The surface covered by the binder was a helical patch of alanines and a leucine, bordered by loops and acidic side chains. It belonged to a VOC domain-containing protein from Pseudomonadota, and the binder was a 74-residue minibinder that met it with two helices. All structures and binding effects described here were predicted by computation, and none was measured at the bench.

Target sequence: MFSHIMLGANDIEKSKAFYDATFAELGYKPGVIDPKGRCFYYTDNGVFAITKPINGEPACHGNGSTIGFTVTDPEQGNAWHAAGLANGGTDCEDPPGVRETPSGKLYLAYLRDPSGNKICALKRM

Starting binder sequence: SELSENNRRNLRKLMDFLANLERRAREASGGGSPSPASRARMNVARRRMIEIARTNDTPESKALIARLEEELRQ

Computed backbone of the complex, before any changes:
Amino acid sequence: MFSHIMLGANDIEKSKAFYDATFAELGYKPGVIDPKGRCFYYTDNGVFAITKPINGEPACHGNGSTIGFTVTDPEQGNAWHAAGLANGGTDCEDPPGVRETPSGKLYLAYLRDPSGNKICALKRM
Amino acid sequence: SELSENNRRNLRKLMDFLANLERRAREASGGGSPSPASRARMNVARRRMIEIARTNDTPESKALIARLEEELRQ
Repeated sequence: MFSHIMLGANDIEKSKAFYDATFAELGYKPGVIDPKGRCFYYTDNGVFAITKPINGEPACHGNGSTIGFTVTDPEQGNAWHAAGLANGGTDCEDPPGVRETPSGKLYLAYLRDPSGNKICALKRM
Repeated sequence: SELSENNRRNLRKLMDFLANLERRAREASGGGSPSPASRARMNVARRRMIEIARTNDTPESKALIARLEEELRQ
């Protein structure tokens, strides 16, 4: 569905450390810094990237937005979540676990990244 | 308090994660010494755990900090 996602970051090195660690648990390669100082994660399914905002203002989370990453099972999701906690992320929402929804059972885990962006790990059970 | 309970919950999650990393490092090295990359990942977790444990002034937190600091020196 998506070709790429670009999120704002206030400290590219801190955000790279966070995403390198969390994406490693999902099986993705470390990020690559481009000549403009942006960090790119190239995958077979698309591109995830982080950048300082081009207008020079501090990055802020998109209030009401969430970016979700697919995991293979709850164990991978739990490892993803703990890697984030170790590497400058913070927990938010309910703790990791399986939840009942109108469309069925979902494993969900939520984090805020070092810049405050809300992200989650999801597995449709 | 809620902050204290959240910190204890996160500390338990990080302890489980560190144990998982240690197991994976032993498996990857065939029981030998961890690679520099594996050690770095474990040390990031150890430093975060120390950070959280320092918010509690208890004998258990002090003991945990001492153990983690010793592990960082190795």

In the starting model, the binder's first helix lay across target Ala82, Ala83, Leu85 and Ala86, reaching Pro96 and Glu25 on either side. Its second helix met the same patch at Leu85 and Ala86. Each variant was compared with the current lead, initially the starting design.

Round 1 tested N10Q in the first helix, where binder Asn10 rested against target Leu85. The predicted outcome was a large loss of binding, and the mutation was dropped. No reliable bound arrangement emerged. Glutamine keeps the amide but adds a methylene, so the site appeared sensitive to side-chain length.

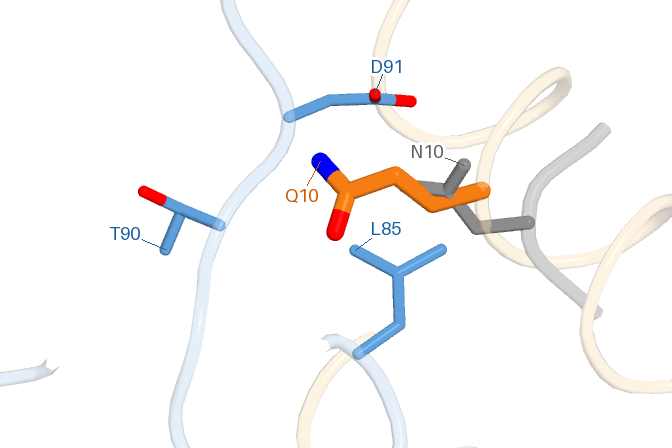
N10Q near target Leu85, Thr90 and Asp91, with the old side chain in gray, the new one in orange and target residues in blue. Each close-up shows one of several predicted models, with close polar atoms joined by dashes; the description keeps to bonds found in a majority of the models.

Round 2 moved to the second helix with A45F, at a binder alanine that only grazed target Ala86. The model returned severely impaired binding. It could not place the variant with confidence, perhaps because a phenyl ring needed more room than there was beside the target helix.

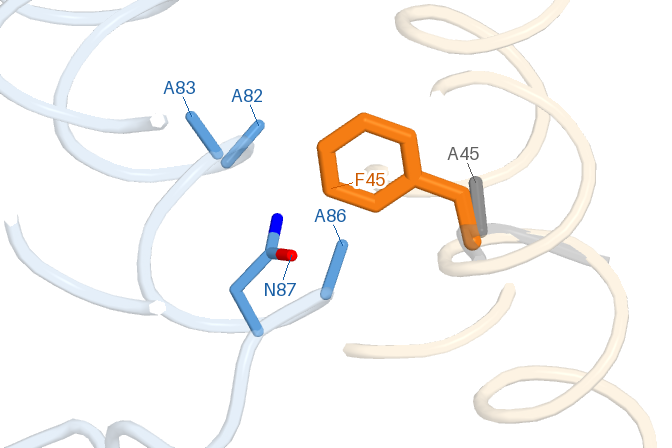
A45F overlaid on the lead's pose, with target Ala82, Ala83, Ala86 and Asn87.

Round 3 examined F17E in the first helix, where binder Phe17 covered target Ala82, Ala83 and Ala86. Placed in the current lead, it shifted predicted binding sharply for the worse. The complex became uncertain. Alanine methyl groups offer nothing to compensate a buried carboxylate, which probably made glutamate a poor substitute for the ring.

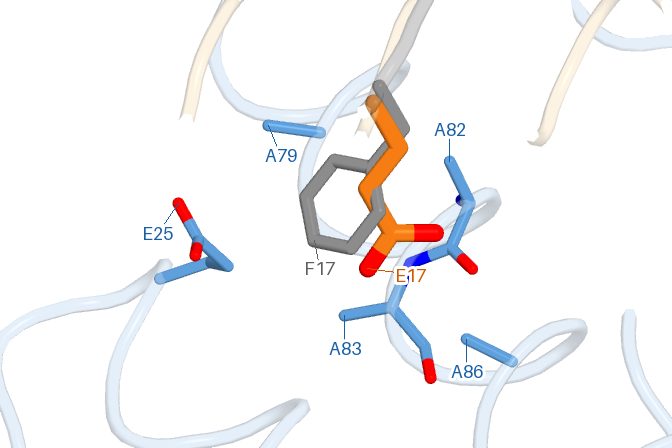
F17E overlaid on the lead's pose, with target Glu25, Ala79, Ala82, Ala83 and Ala86.

Round 4 made R24K, at a first-helix arginine that formed a salt bridge with target Glu25. When introduced into this binder, it greatly impaired modelled binding. No dependable pose remained, although the charge was conserved. Lysine is shorter and lacks the flat guanidinium group, so reach or hydrogen-bond geometry may have mattered.

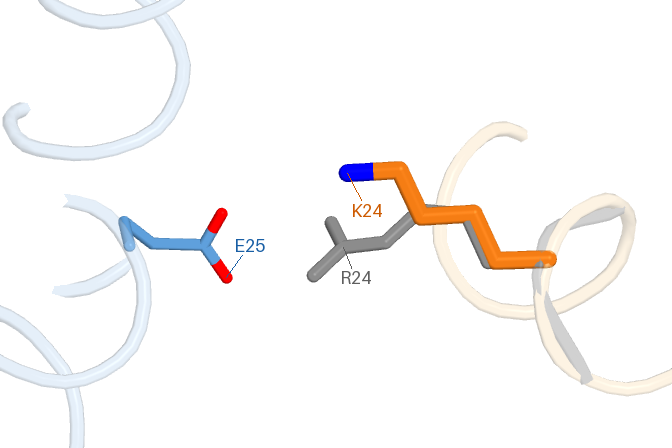
R24K overlaid on the lead's pose, beside target Glu25.

Round 5 tried V44F in the second helix, where binder Val44 lightly brushed target Ala86 and Asn87. The variant's predicted affinity decreased steeply. Its position on the target was unresolved. As at neighboring position 45, a large ring may have kept the second helix from settling close.

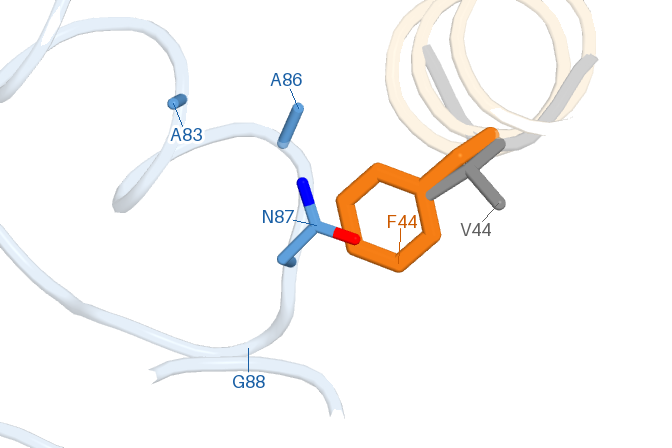
V44F overlaid on the lead's pose, with target Ala83, Ala86, Asn87 and Gly88.

Round 6 tested L14W, at a first-helix leucine seated against target Leu85 and Ala86. The computed outcome was a major loss of binding. There was no trustworthy complex to inspect. Tryptophan is also hydrophobic, so the likelier problem was the bulk of its rigid indole in the middle of the interface.

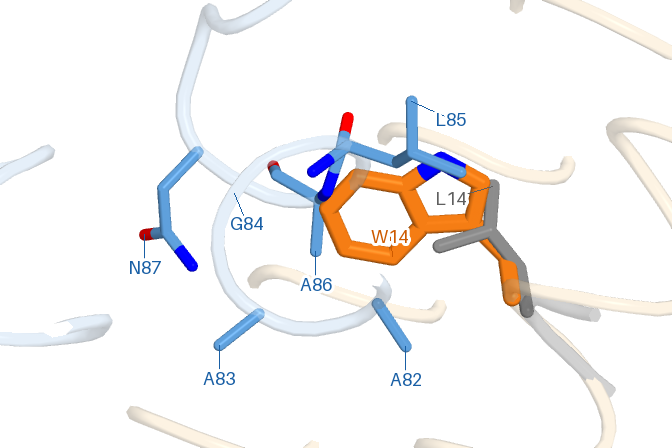
L14W overlaid on the lead's pose, with the target stretch from Ala82 to Asn87.

Round 7 applied F17L to the binder ring lying over target Ala82, Ala83 and Ala86. Model output showed strongly impaired binding, and the starting design remained the lead. The variant found no well-defined placement. Hydrophobicity alone seemed insufficient, since a branched leucine cannot spread over small residues as a broad, flat ring can.

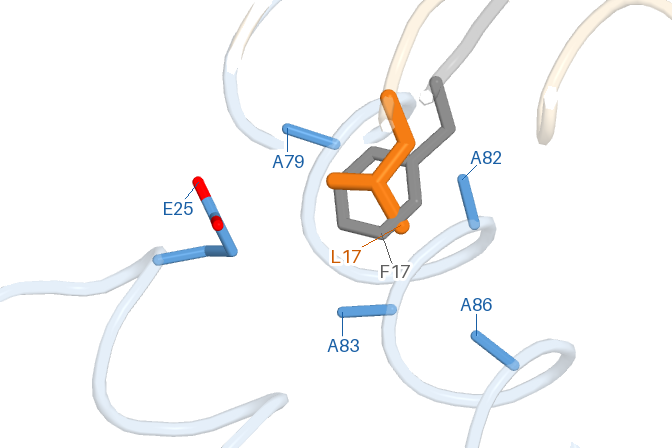
F17L with target Glu25, Ala79, Ala82, Ala83 and Ala86.

Round 8 introduced N6R near the start of the first helix, where binder Asn6 scarcely reached target Asp91. In the current lead, it shifted predicted binding favorably and was carried forward. Arg6 lay against Asp91 and formed a salt bridge with it, suggesting that a long, positive side chain could span the gap to this acidic loop. In the new lead, binder Asn10 also hydrogen-bonded to Asp91.

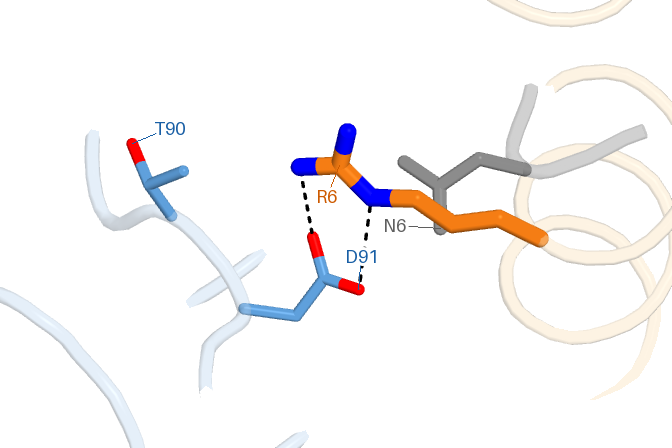
N6R beside target Thr90 and Asp91.

Round 9 tried N10D, at the binder asparagine that now touched both target Leu85 and Asp91. Introduced into the N6R binder, it badly impaired computed binding. No credible pose was obtained. Aspartate is about the size of asparagine, but it could not have donated the same hydrogen bond and would probably have repelled Asp91.

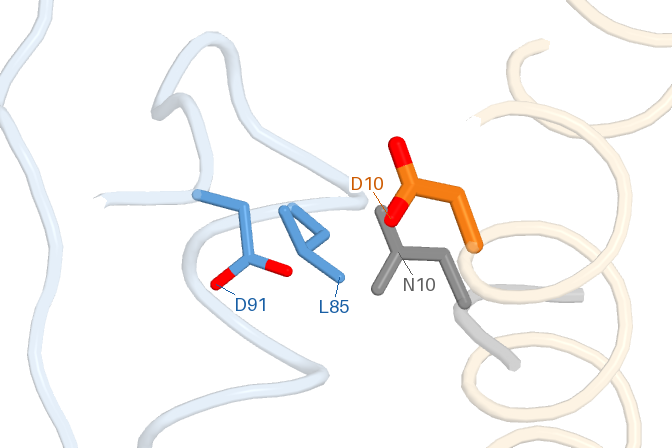
N10D with target Leu85 and Asp91.

Round 10 examined R48E in the second helix. Binder Arg48 hydrogen-bonded to the backbone of target Leu85 and leaned on Ala86. The variant's expected affinity fell sharply. The model could not settle on a complex. Backbone carbonyls near the end of a helix welcome donors and positive charge, and glutamate would have supplied neither.

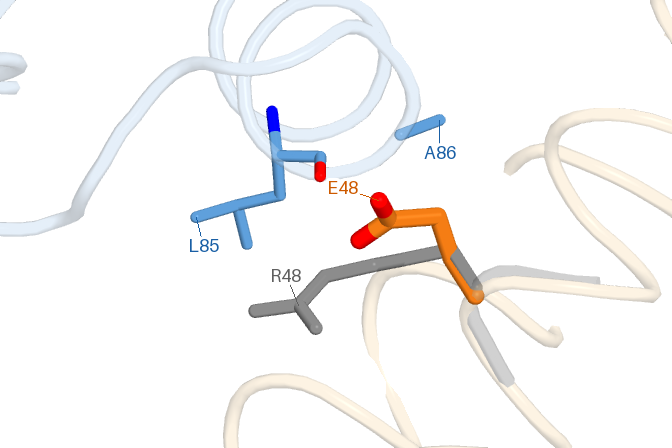
R48E overlaid on the lead's pose, with target Leu85 and Ala86.

Round 11 made R48Y, replacing the same binder arginine at target Leu85 and Ala86. The predicted outcome was a heavy loss of binding. The bound arrangement was again uncertain. Tyrosine can donate a hydrogen bond, but it is uncharged, and its stiff ring may have been unable to bring the hydroxyl to the target backbone.

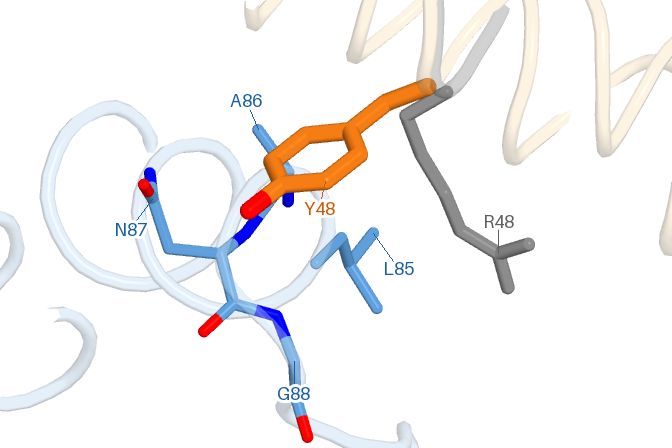
R48Y overlaid on the lead's pose, with target Leu85, Ala86, Asn87 and Gly88.

Round 12 repeated R24K in the N6R background, where binder Arg24 still paired with target Glu25. The model reported greatly impaired binding. It gave no reliable placement, so the added salt bridge at the other end of the helix apparently did not relieve the need for arginine here.

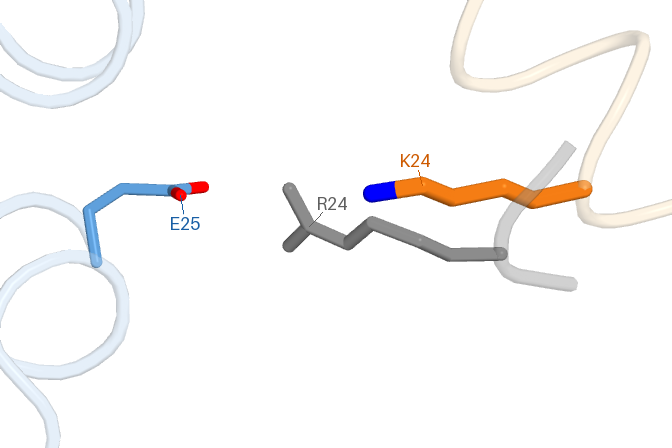
R24K beside target Glu25.

Round 13 tested F17Y, with binder Phe17 now resting on target Glu25, Ala82 and Ala83. Placed in the current lead, it left predicted binding about where it was and was not adopted. Tyr17 covered Ala82, Ala83 and Ala86. Set against the leucine and glutamate results, this suggested that the aromatic ring was the useful feature, with the hydroxyl merely tolerated.

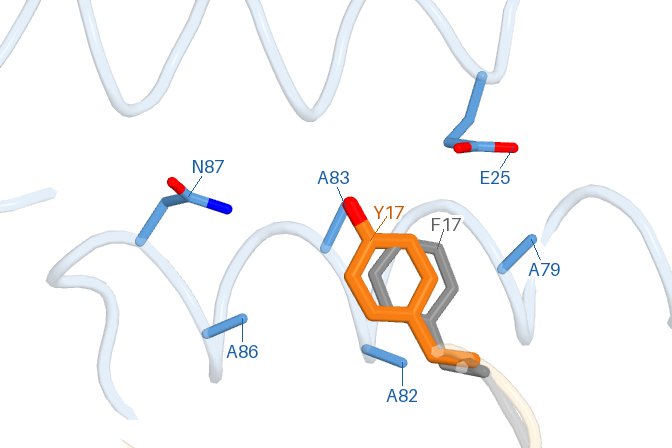
F17Y with target Glu25, Ala79, Ala82, Ala83, Ala86 and Asn87.

Round 14 put F17R at the same binder site, between target Glu25 and the alanines. When introduced, it severely impaired modelled binding. No convincing complex formed. Arginine might in principle have paired with Glu25, but losing the ring and laying a charge over nonpolar surface probably cost more.

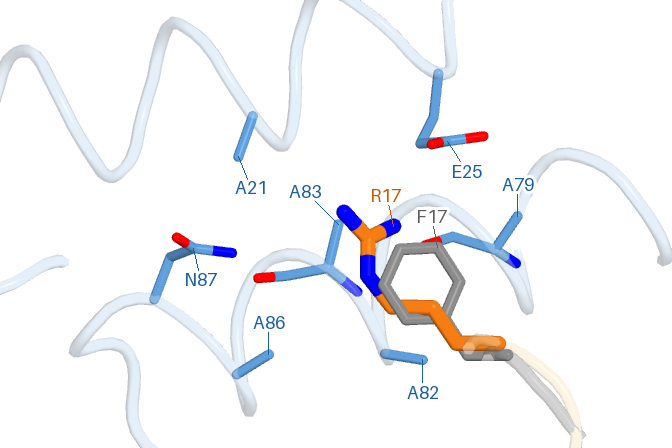
F17R overlaid on the lead's pose, with target residues including Glu25, Ala82, Ala83 and Ala86.

Round 15 tried N10Y, where binder Asn10 touched target Leu85 and hydrogen-bonded to Asp91. The variant's computed affinity decreased greatly. Its pose was too uncertain to read. Together with glutamine and aspartate, the bulky tyrosine pointed to a tight site suited to a short, neutral amide.

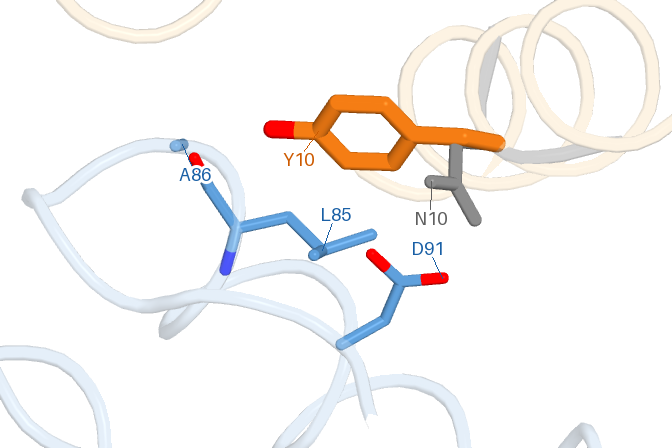
N10Y overlaid on the lead's pose, with target Leu85, Ala86 and Asp91.

Round 16 reversed a first-helix charge with R9E, where binder Arg9 lay against target Pro95. The predicted outcome was no real change in binding, so Arg9 stayed. Glu9 only skimmed Pro95, while binder Phe17 picked up contact with target Ala79. Either the proline contact contributed little, or the new packing offset its loss.

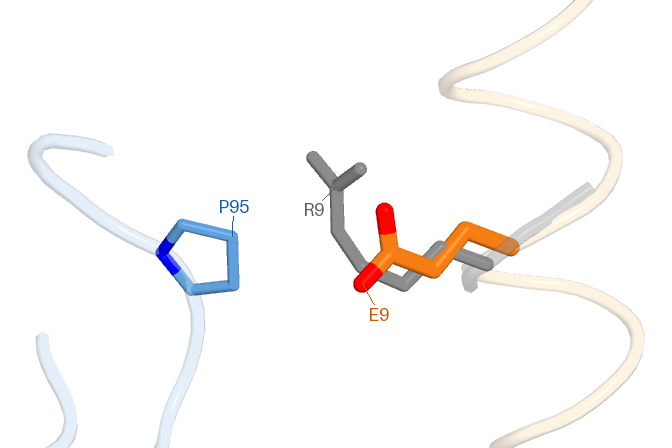
R9E beside target Pro95.

Round 17 examined K13A in the first helix, where binder Lys13 rested on target Pro96. Model output showed greatly improved binding, and the mutation joined N6R in the current lead. Ala13 itself made only glancing contact with target Ala82 and Leu85. The gains appeared farther along the binder helix: Phe17 packed against target Ala79, Asn20 hydrogen-bonded to target Glu75, and Arg23 formed a salt bridge with that same glutamate. Removing the long lysine may have let the helix sit closer, bringing existing side chains within reach of new partners.

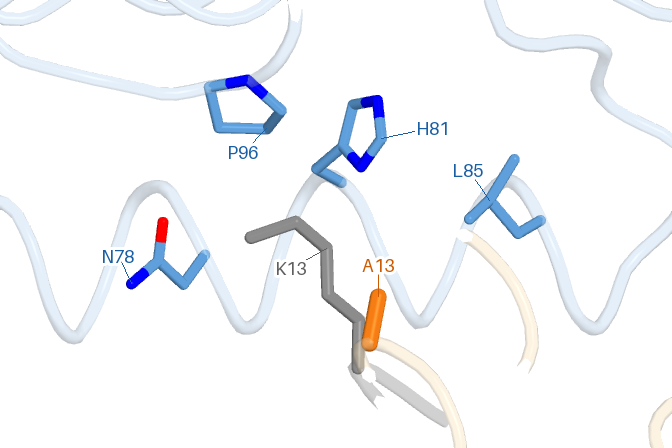
K13A with target Asn78, His81, Leu85 and Pro96.

Round 18 tested R6H. In the current lead, binder Arg6 lay along target Asp91, forming a salt bridge with its side chain and a hydrogen bond to its backbone. Placed in that design, the mutation shifted predicted binding far in the unfavorable direction and was dropped. The variant had no secure pose. Histidine is shorter and mostly neutral, so, like the original asparagine, it probably could not engage Asp91 as arginine did.

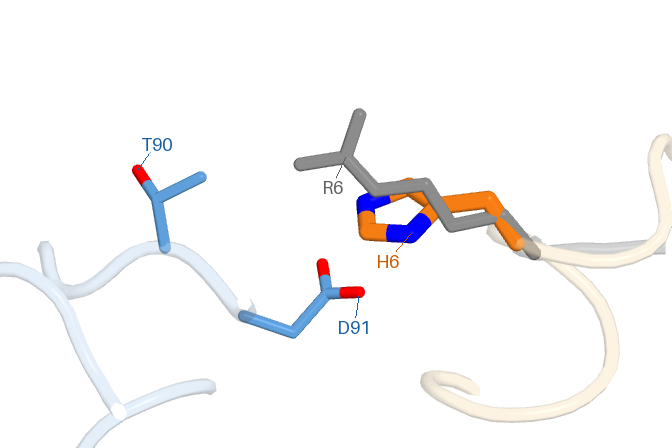
R6H overlaid on the lead's pose, with target Thr90 and Asp91.

The best design overall was N6R/K13A, which had a confidently modelled interface and far better predicted binding than the start.

Final binder sequence: SELSERNRRNLRALMDFLANLERRAREASGGGSPSPASRARMNVARRRMIEIARTNDTPESKALIARLEEELRQ

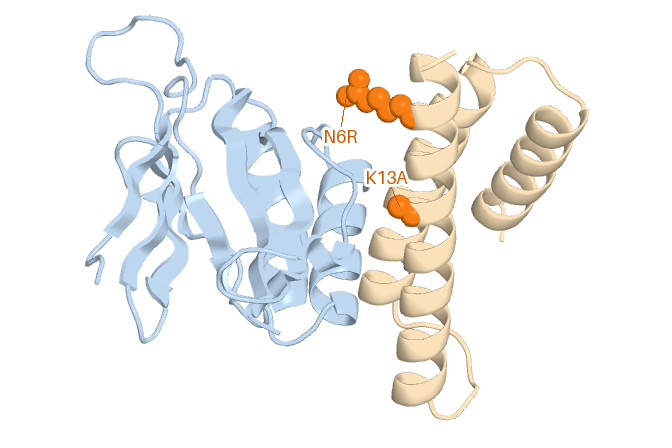
The whole final complex, with the target in pale blue, the binder in pale orange and the N6R/K13A side chains as orange spheres.

For this target, the predictions favored a close-fitting nonpolar center. Binder position 17 called for an aromatic ring, phenylalanine or tyrosine, over the target alanines around Ala82 and Ala83, and position 14 suited a leucine against target Leu85 and Ala86. The surrounding binder residues did best when compact, with alanine at 13 and 45 and valine at 44, which rested on target Ala86 in the final model.

Around that center, the predictions favored polar side chains of the right length. Binder Arg6 and Asn10 engaged target Asp91, Arg24 paired with target Glu25, and Arg48 reached the backbone of target Leu85. Binder Asn20 and Arg23 met target Glu75, though neither was varied, and position 9 tolerated either charge. The changes to avoid, according to the models, were large rings at binder positions 10, 14, 44 and 45, leucine or a charged residue at 17, and any of the tested replacements for the arginines at 6, 24 and 48. Even close substitutes, such as lysine at 24 and glutamine or aspartate at 10, were strongly disfavored.